Interviewer: The target is a DUF465 domain-containing protein from Pseudomonadota.

Target sequence: MFPEYRDLISKLKVEDAHFARLFERHNELDQKIKNQEANIELATHEEIENLKKEKLHIKDELYAILKQKA

Starting minibinder: SMEDKATRLVDELVEVILERLGPGSEELADEFEAYLWINILIYGFEPEGIAEAVRETAEDRGLEKLEEEFLRVFRRIMGQ

Predicted structure:
Amino acid sequence: MFPEYRDLISKLKVEDAHFARLFERHNELDQKIKNQEANIELATHEEIENLKKEKLHIKDELYAILKQKA
Amino acid sequence: SMEDKATRLVDELVEVILERLGPGSEELADEFEAYLWINILIYGFEPEGIAEAVRETAEDRGLEKLEEEFLRVFRRIMGQ
């Protein structure tokens, strides 16, 4: 039995400011990493790796919220 | 619609996991479904965004060995 995650995510993006901010933060990190890897923005390899870790941690937090609310 | 295709894709990829990994894979399939929806909603409901979501989710959940099968399903559904 698998819950309907699409509907839950859509609901939380509207109803839960913390959840919505995590989504926004993930998008910001993703764009920053892409810009840095394309040499549009200056960054060391260590800085890029740290952003990738933060990006994954945000997804893990989003999933933990989904599992709690499911 | 693209939303309908994405829903069908997610359901079919979950079934690929269950079939290939067998009994006991239900938690991993549940995690994959959740991360896949998160990534689709981040990258958008266009074929390119959905493809990126599929690739990233496979990597996020350690299912790279299934990635090519996932992308074959993706291409079949998007070609409909």
């Amino acid at each position: 039995m698998f819950p309907e995650y699409r509907d839950l995510i859509s609901k939380l993006k509207v109803e839960d400011a913390h959840f919505a901010r995590l989504f926004e933060r993930h998008n910001e990190l993703d764009q920053k990493i892409k810009n840095q890897e394309a040499n549009i923005e200056l960054a060391t390899h260590e800085e890029i790796e740290n952003l990738k870790k933060e990006k994954l941690h945000i997804k893990d937090e989003l999933y933990a919220i989904l599992k709690q609310k499911a | 619609s693209m939303e309908d295709k994405a829903t069908r894709l997610v359901d079919e990829l979950v079934e690929v996991i269950l079939e290939r990994l067998g009994p006991g894979s239900e938690e991993l399939a549940d995690e994959f479904e959740a991360y896949l929806w998160i990534n689709i909603l981040i990258y958008g409901f266009e074929p390119e965004g959905i493809a990126e979501a599929v690739r990233e989710t496979a990597e996020d959940r350690g299912l790279e060995k299934l990635e090519e099968e996932f992308l074959r399903v993706f291409r079949r559904i998007m070609g409909q």

Designer: Every structure and binding effect here is computed, not measured.

Interviewer: What does the binder swap Glu52 to Arg, in helix 3, do?

Designer: Predicted affinity is higher. Glu52 forms a salt bridge with target Lys34 but sits near the negative target Asp30. Arginine pairs with that aspartate, although it lies near target Lys34 and Lys55. Relieving the repulsion between the two acids may be what counts. This mutant becomes the template, the design that further swaps are made on and compared with.

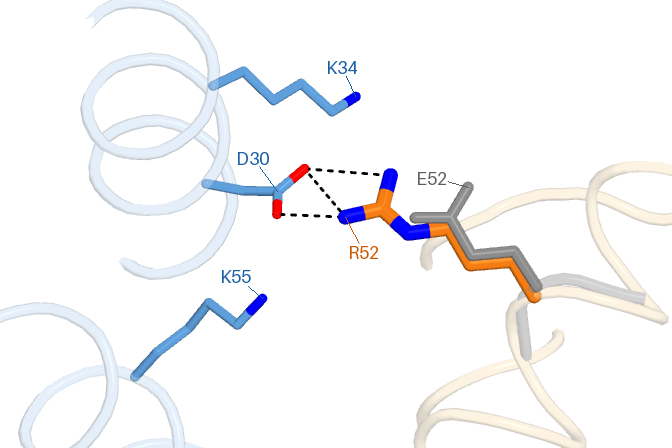
Binder Glu52 to Arg, with the old side chain gray, the new one orange, and target Asp30, Lys34 and Lys55 blue. The close-ups each come from a single predicted structure, whose polar contacts are dashed; some don't hold up in repeat predictions, and the text doesn't count them.

Interviewer: And the binder's own Asp30 to Arg, in helix 2?

Designer: This mutant is predicted to bind far worse. The aspartate rests against target Tyr5, hydrogen-bonds to it and pairs with target Lys67. Arginine holds no lasting contact, probably because a long, positive side chain is a poor partner for the lysine.

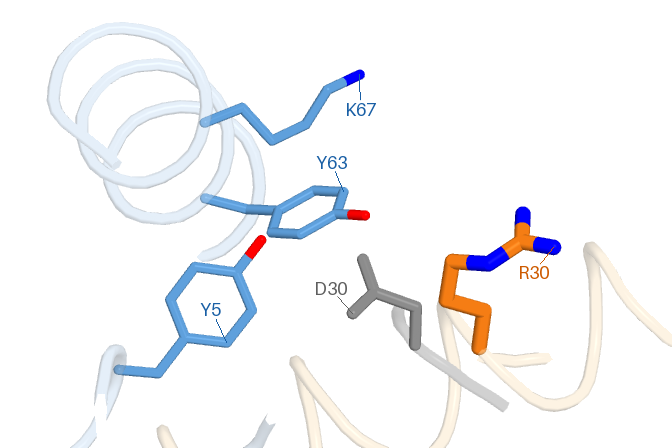
Binder Asp30 to Arg, with target Tyr5, Tyr63 and Lys67.

Interviewer: How about Arg61 to Ser, in helix 3?

Designer: It is expected to hurt badly. Arg61 only grazes target Asp60, and serine has no steady partner. Binder Asn39 also stops packing against target Lys59, but these small changes don't explain so large a drop.

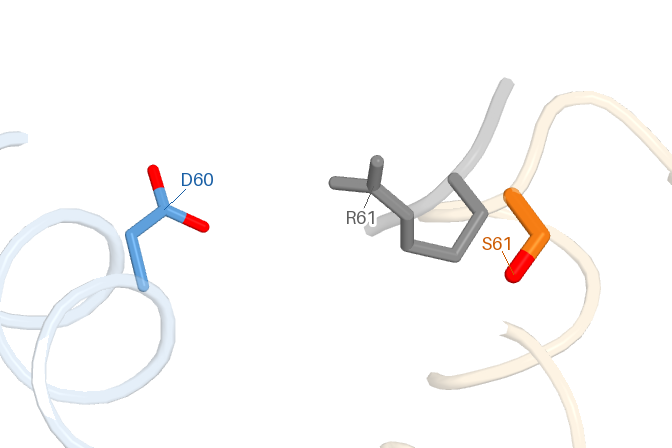
Binder Arg61 to Ser, with target Asp60.

Interviewer: What happens with Ala34 to Leu, in helix 2?

Designer: Predicted affinity is much lower. Alanine nestles against target Tyr5 and Tyr63. Leucine keeps both and reaches target Leu66, but binder Asp30 loses its packing against target Tyr5. The added bulk seems to disturb that neighbouring contact.

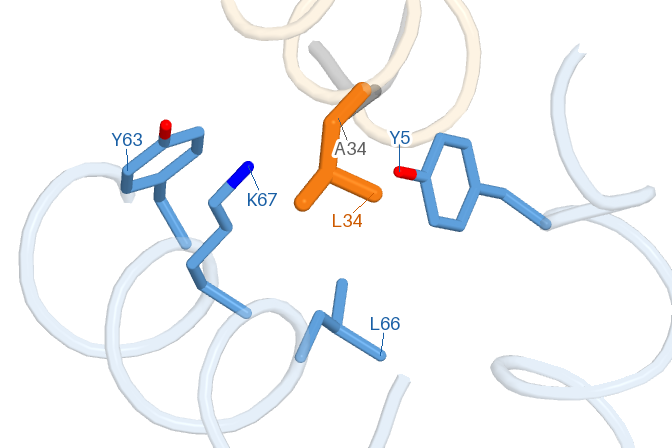
Binder Ala34 to Leu, with target Tyr5, Tyr63, Leu66 and Lys67.

Interviewer: And next door, Tyr35 to Met?

Designer: That is predicted to destabilize the complex. Tyrosine lies against target Lys59 and Tyr63 and hydrogen-bonds to target Asp60, while methionine keeps only the lysine contact. A flexible, nonpolar side chain may be a poor match for this partly charged patch.

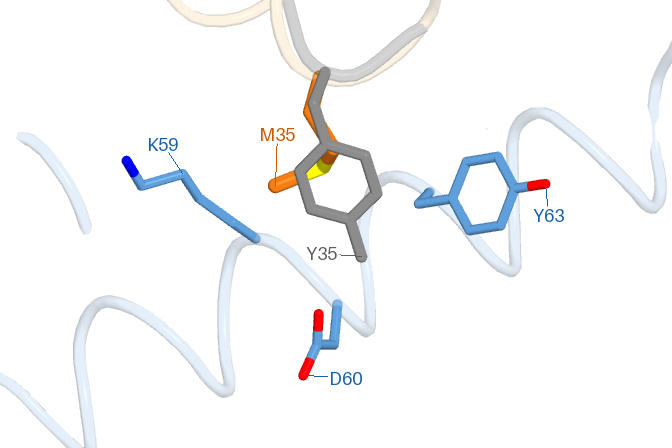
Binder Tyr35 to Met, with target Lys59, Asp60 and Tyr63.

Interviewer: What about Glu56 to Gln, in helix 3?

Designer: The mutant is predicted to bind worse. Glutamate makes salt bridges with target Lys55 and Lys59, whereas glutamine merely brushes the latter. The two side chains are similar in size, which points to the lost charge.

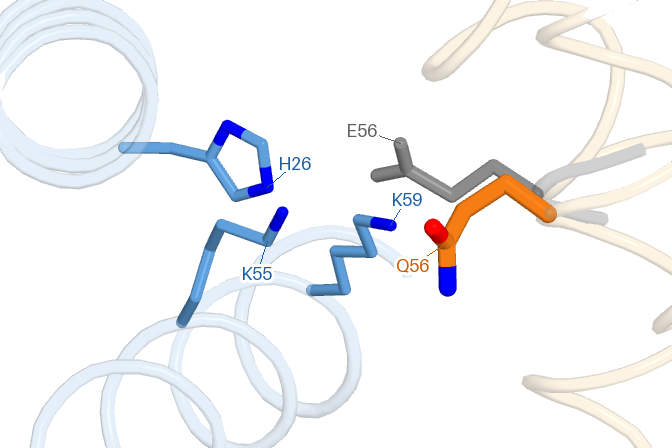
Binder Glu56 to Gln, with target His26, Lys55 and Lys59.

Interviewer: How does Trp37 to Tyr, in helix 2, fare?

Designer: Its predicted affinity is far lower. Tryptophan covers target Tyr5 and Arg6, while tyrosine meets target Met1, Phe2 and Tyr5. Meanwhile, binder Asp30 loses its hold on target Tyr5 and Lys67. That rearrangement may cost more than the loss of the larger ring itself.

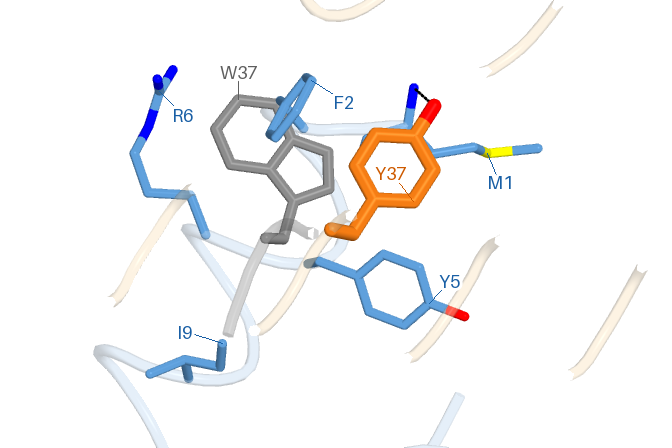
Binder Trp37 to Tyr, with target Met1, Phe2, Tyr5, Arg6 and Ile9.

Interviewer: And binder Asp60 to Arg, in helix 3?

Designer: It is predicted to destabilize the complex severely. Both side chains touch target Leu56, but arginine forfeits the salt bridge to target Lys59, and binder Glu56 loses its bridge to target Lys55. Those lysines appear to need acidic partners.

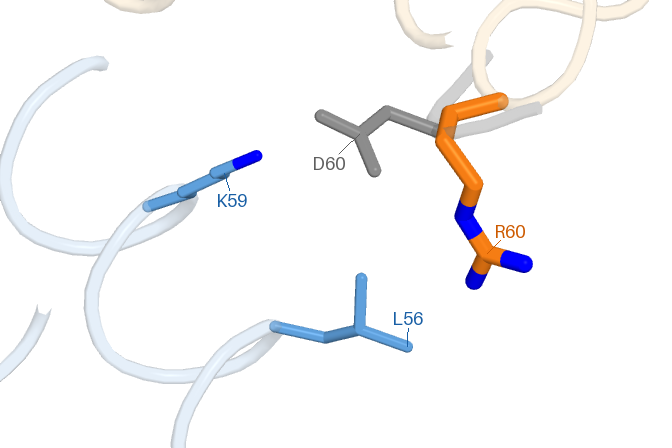
Binder Asp60 to Arg, with target Leu56 and Lys59.

Interviewer: Back in helix 2, what does Ala34 to Ile do?

Designer: This swap is expected to hurt a great deal. Isoleucine adds target Leu66 and Lys67 to the two tyrosines that alanine touches, yet binder Asp30 loses both its hydrogen bond and its packing with target Tyr5. As with leucine, there seems to be too little room.

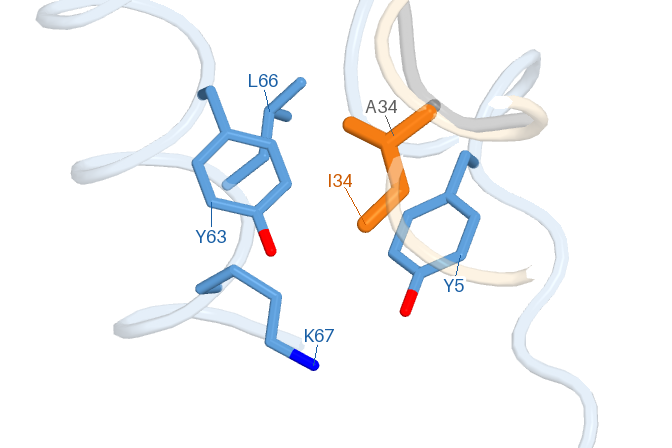
Binder Ala34 to Ile, with target Tyr5, Tyr63, Leu66 and Lys67.

Interviewer: What about Glu56 to Trp?

Designer: That mutant is predicted to bind much worse. Tryptophan leans on target His26 and Lys59 and makes a backbone hydrogen bond with that lysine, but both of glutamate's salt bridges are gone. Taken with glutamine, this suggests that packing cannot stand in for charge here.

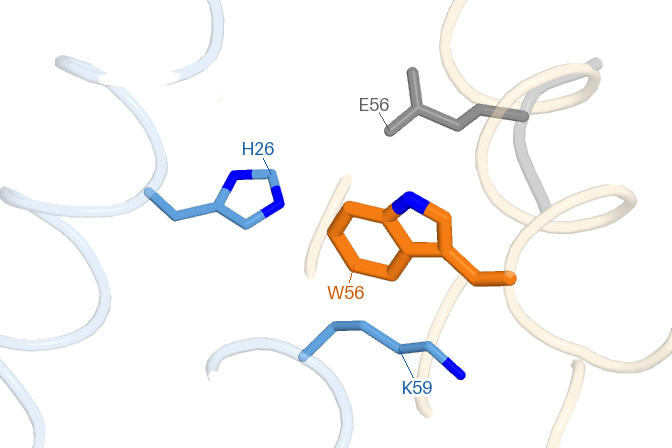
Binder Glu56 to Trp, with the old binder overlaid on the new pose beside target His26 and Lys59.

Interviewer: And binder Asp60 to Leu?

Designer: Predicted affinity is sharply lower. Contact with target Leu56 survives, but the bridge to target Lys59 disappears, as does the one from binder Glu56 to target Lys55. Neutral leucine shares these losses with arginine, so the missing acid is the likely cause.

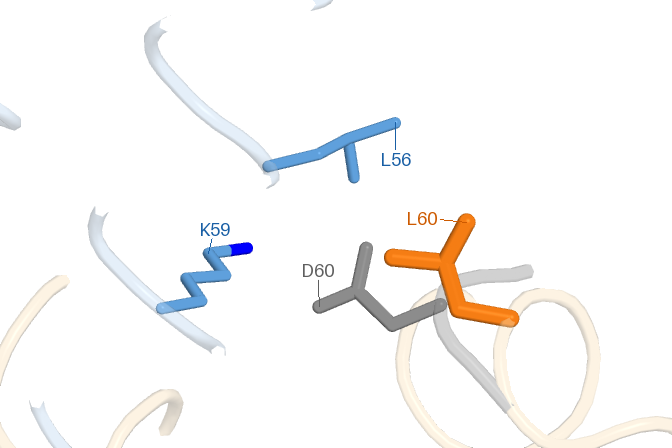
Binder Asp60 to Leu, with target Leu56 and Lys59.

Interviewer: What comes of Leu41 to Phe, in helix 2?

Designer: It is predicted to stabilize the complex. In the template, leucine touches only target Ile9, whereas phenylalanine spreads across target Arg6, Ile9, Ser10 and Phe23. Binder Tyr35, Ile38 and Ile42 gain packing too. Engaging both hydrophobic target residues, Ile9 and Phe23, may be the benefit. This mutant is now the template.

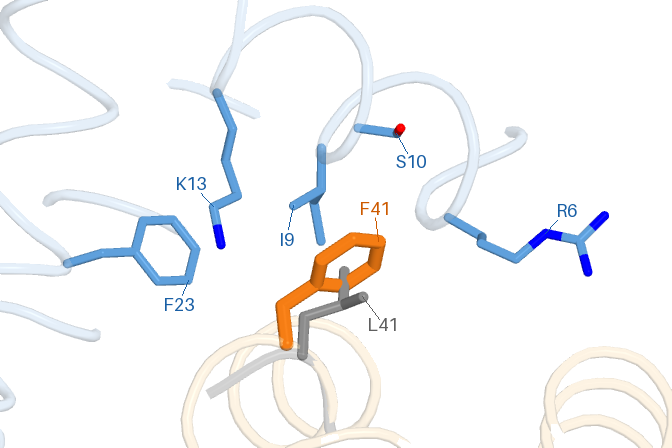
Binder Leu41 to Phe, with target Arg6, Ile9, Ser10, Lys13 and Phe23.

Interviewer: And beside it, Ile42 to Ala?

Designer: The mutant is predicted to bind better. Isoleucine contacts target Phe23, His26 and Lys59, and alanine retains only Phe23. However, binder Ile38 now reaches that same ring, and binder Tyr43 hydrogen-bonds to target Lys55. A smaller side chain plausibly lets its neighbours settle in. Ala42 joins Arg52 and Phe41 in the template.

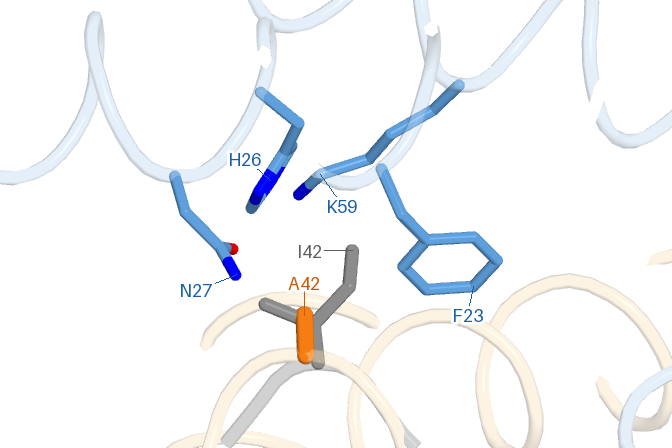
Binder Ile42 to Ala, with target Phe23, His26, Asn27 and Lys59.

Interviewer: What does Phe41 to Tyr do?

Designer: Predicted affinity is about the same. Tyrosine still sits against target Arg6, Ile9 and Phe23, and adds hydrogen bonds to target Ser10 and the Arg6 backbone. These may only repay the cost of taking the hydroxyl out of water. The template keeps Phe41.

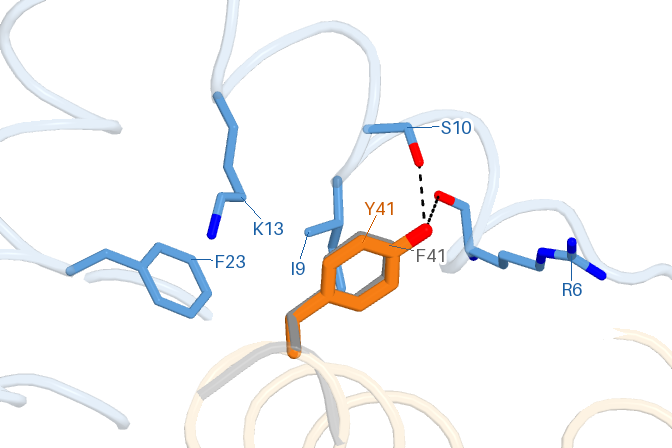
Binder Phe41 to Tyr, with target Arg6, Ile9, Ser10, Lys13 and Phe23.

Interviewer: How about Trp37 to Asp?

Designer: It is expected to make little difference, so Trp37 stays. Aspartate preserves the contacts with target Tyr5 and Arg6 and forms a salt bridge with the arginine, although binder Ala42 slips off target Phe23. Charge pairing may compensate for the missing ring. Unlike tyrosine on the earlier template, it also leaves the contacts of binder Asp30 intact.

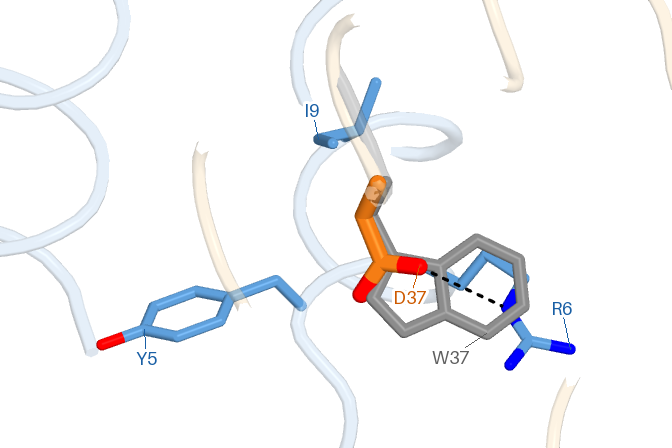
Binder Trp37 to Asp, with target Tyr5, Arg6 and Ile9.

Interviewer: And Arg52 to Trp, in helix 3?

Designer: This mutant is predicted to bind about as well as the template, which keeps Arg52. Tryptophan gives up the salt bridge to target Asp30 but rests against target Lys34 without charge repulsion, and binder Tyr43 picks up that aspartate. This fits the idea that removing glutamate matters more than having arginine.

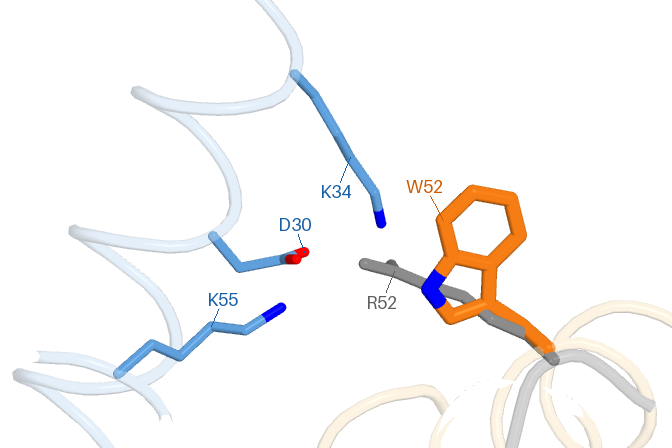
Binder Arg52 to Trp, with target Asp30, Lys34 and Lys55.

Interviewer: What happens with Tyr35 to Gln?

Designer: Predicted affinity hardly moves, and Tyr35 remains. Glutamine only skims target Lys59, Asp60 and Tyr63, losing tyrosine's packing and hydrogen bond, so the contacts don't explain the tolerance. It may suit this polar patch better than methionine does, though the templates differ.

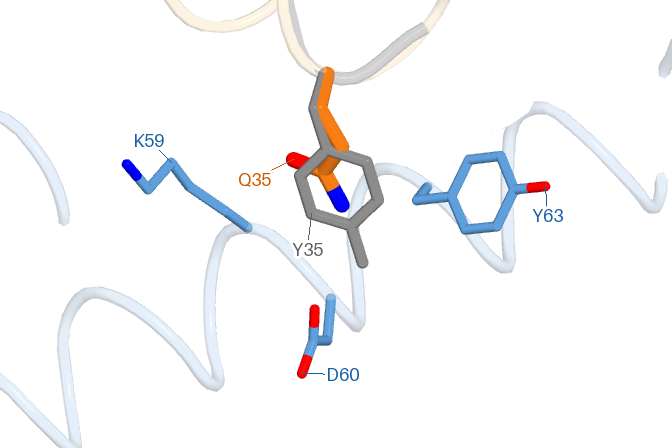
Binder Tyr35 to Gln, with target Lys59, Asp60 and Tyr63.

Interviewer: And Phe41 to Val?

Designer: The predicted stability of the complex is essentially unchanged, so Phe41 stays. Valine lets go of target Arg6 and Ser10 but holds target Ile9 and Phe23. Phenylalanine and tyrosine also reach that pair, which suggests it matters more than side-chain size.

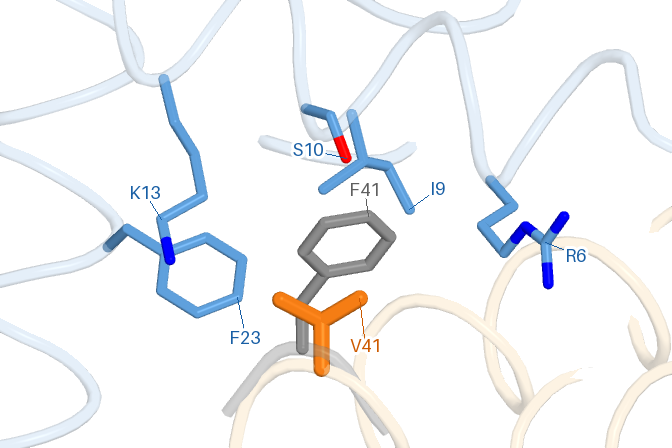
Binder Phe41 to Val, with target Arg6, Ile9, Ser10, Lys13 and Phe23.

Interviewer: Which design comes out best overall?

Designer: The one combining Glu52 to Arg, Leu41 to Phe and Ile42 to Ala. It is predicted to bind far better than the start, and its interface is modelled with confidence.

Its sequence: SMEDKATRLVDELVEVILERLGPGSEELADEFEAYLWINIFAYGFEPEGIARAVRETAEDRGLEKLEEEFLRVFRRIMGQ

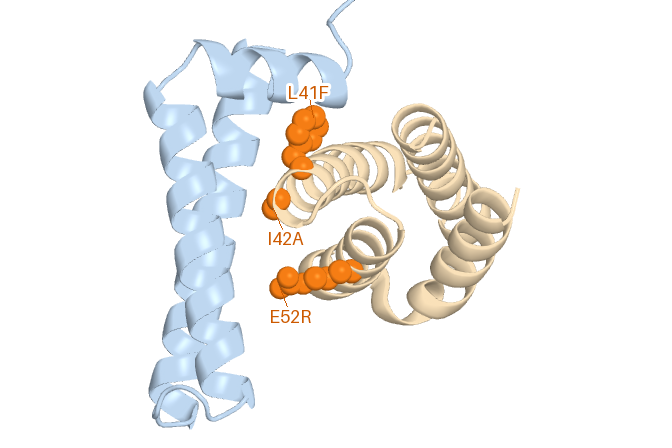
The whole final complex, with the target pale blue, the binder pale orange and the side chains that differ from the start as orange spheres.

Interviewer: So what does this target want from a binder?

Designer: Along binder helix 2, the predictions favor a close fit without excess bulk. That means small residues at 34 and 42, and a hydrophobic side chain at 41 that reaches target Ile9 and Phe23. Binder Ile38, not varied here, lies against target Phe23, Leu62, Tyr63 and Leu66. They also favor aspartate at binder position 30, holding target Tyr5 and Lys67. Binder position 35 accepts tyrosine or glutamine, and 37 accepts tryptophan or aspartate.

Along helix 3, they favor acids at 56 and 60 facing target Lys55 and Lys59, arginine or tryptophan at 52, and keeping Arg61, although its role is unclear. On the binder, they disfavor glutamate at 52, bulk at 34, methionine at 35, tyrosine at 37, and giving up the acids at 30, 56 or 60.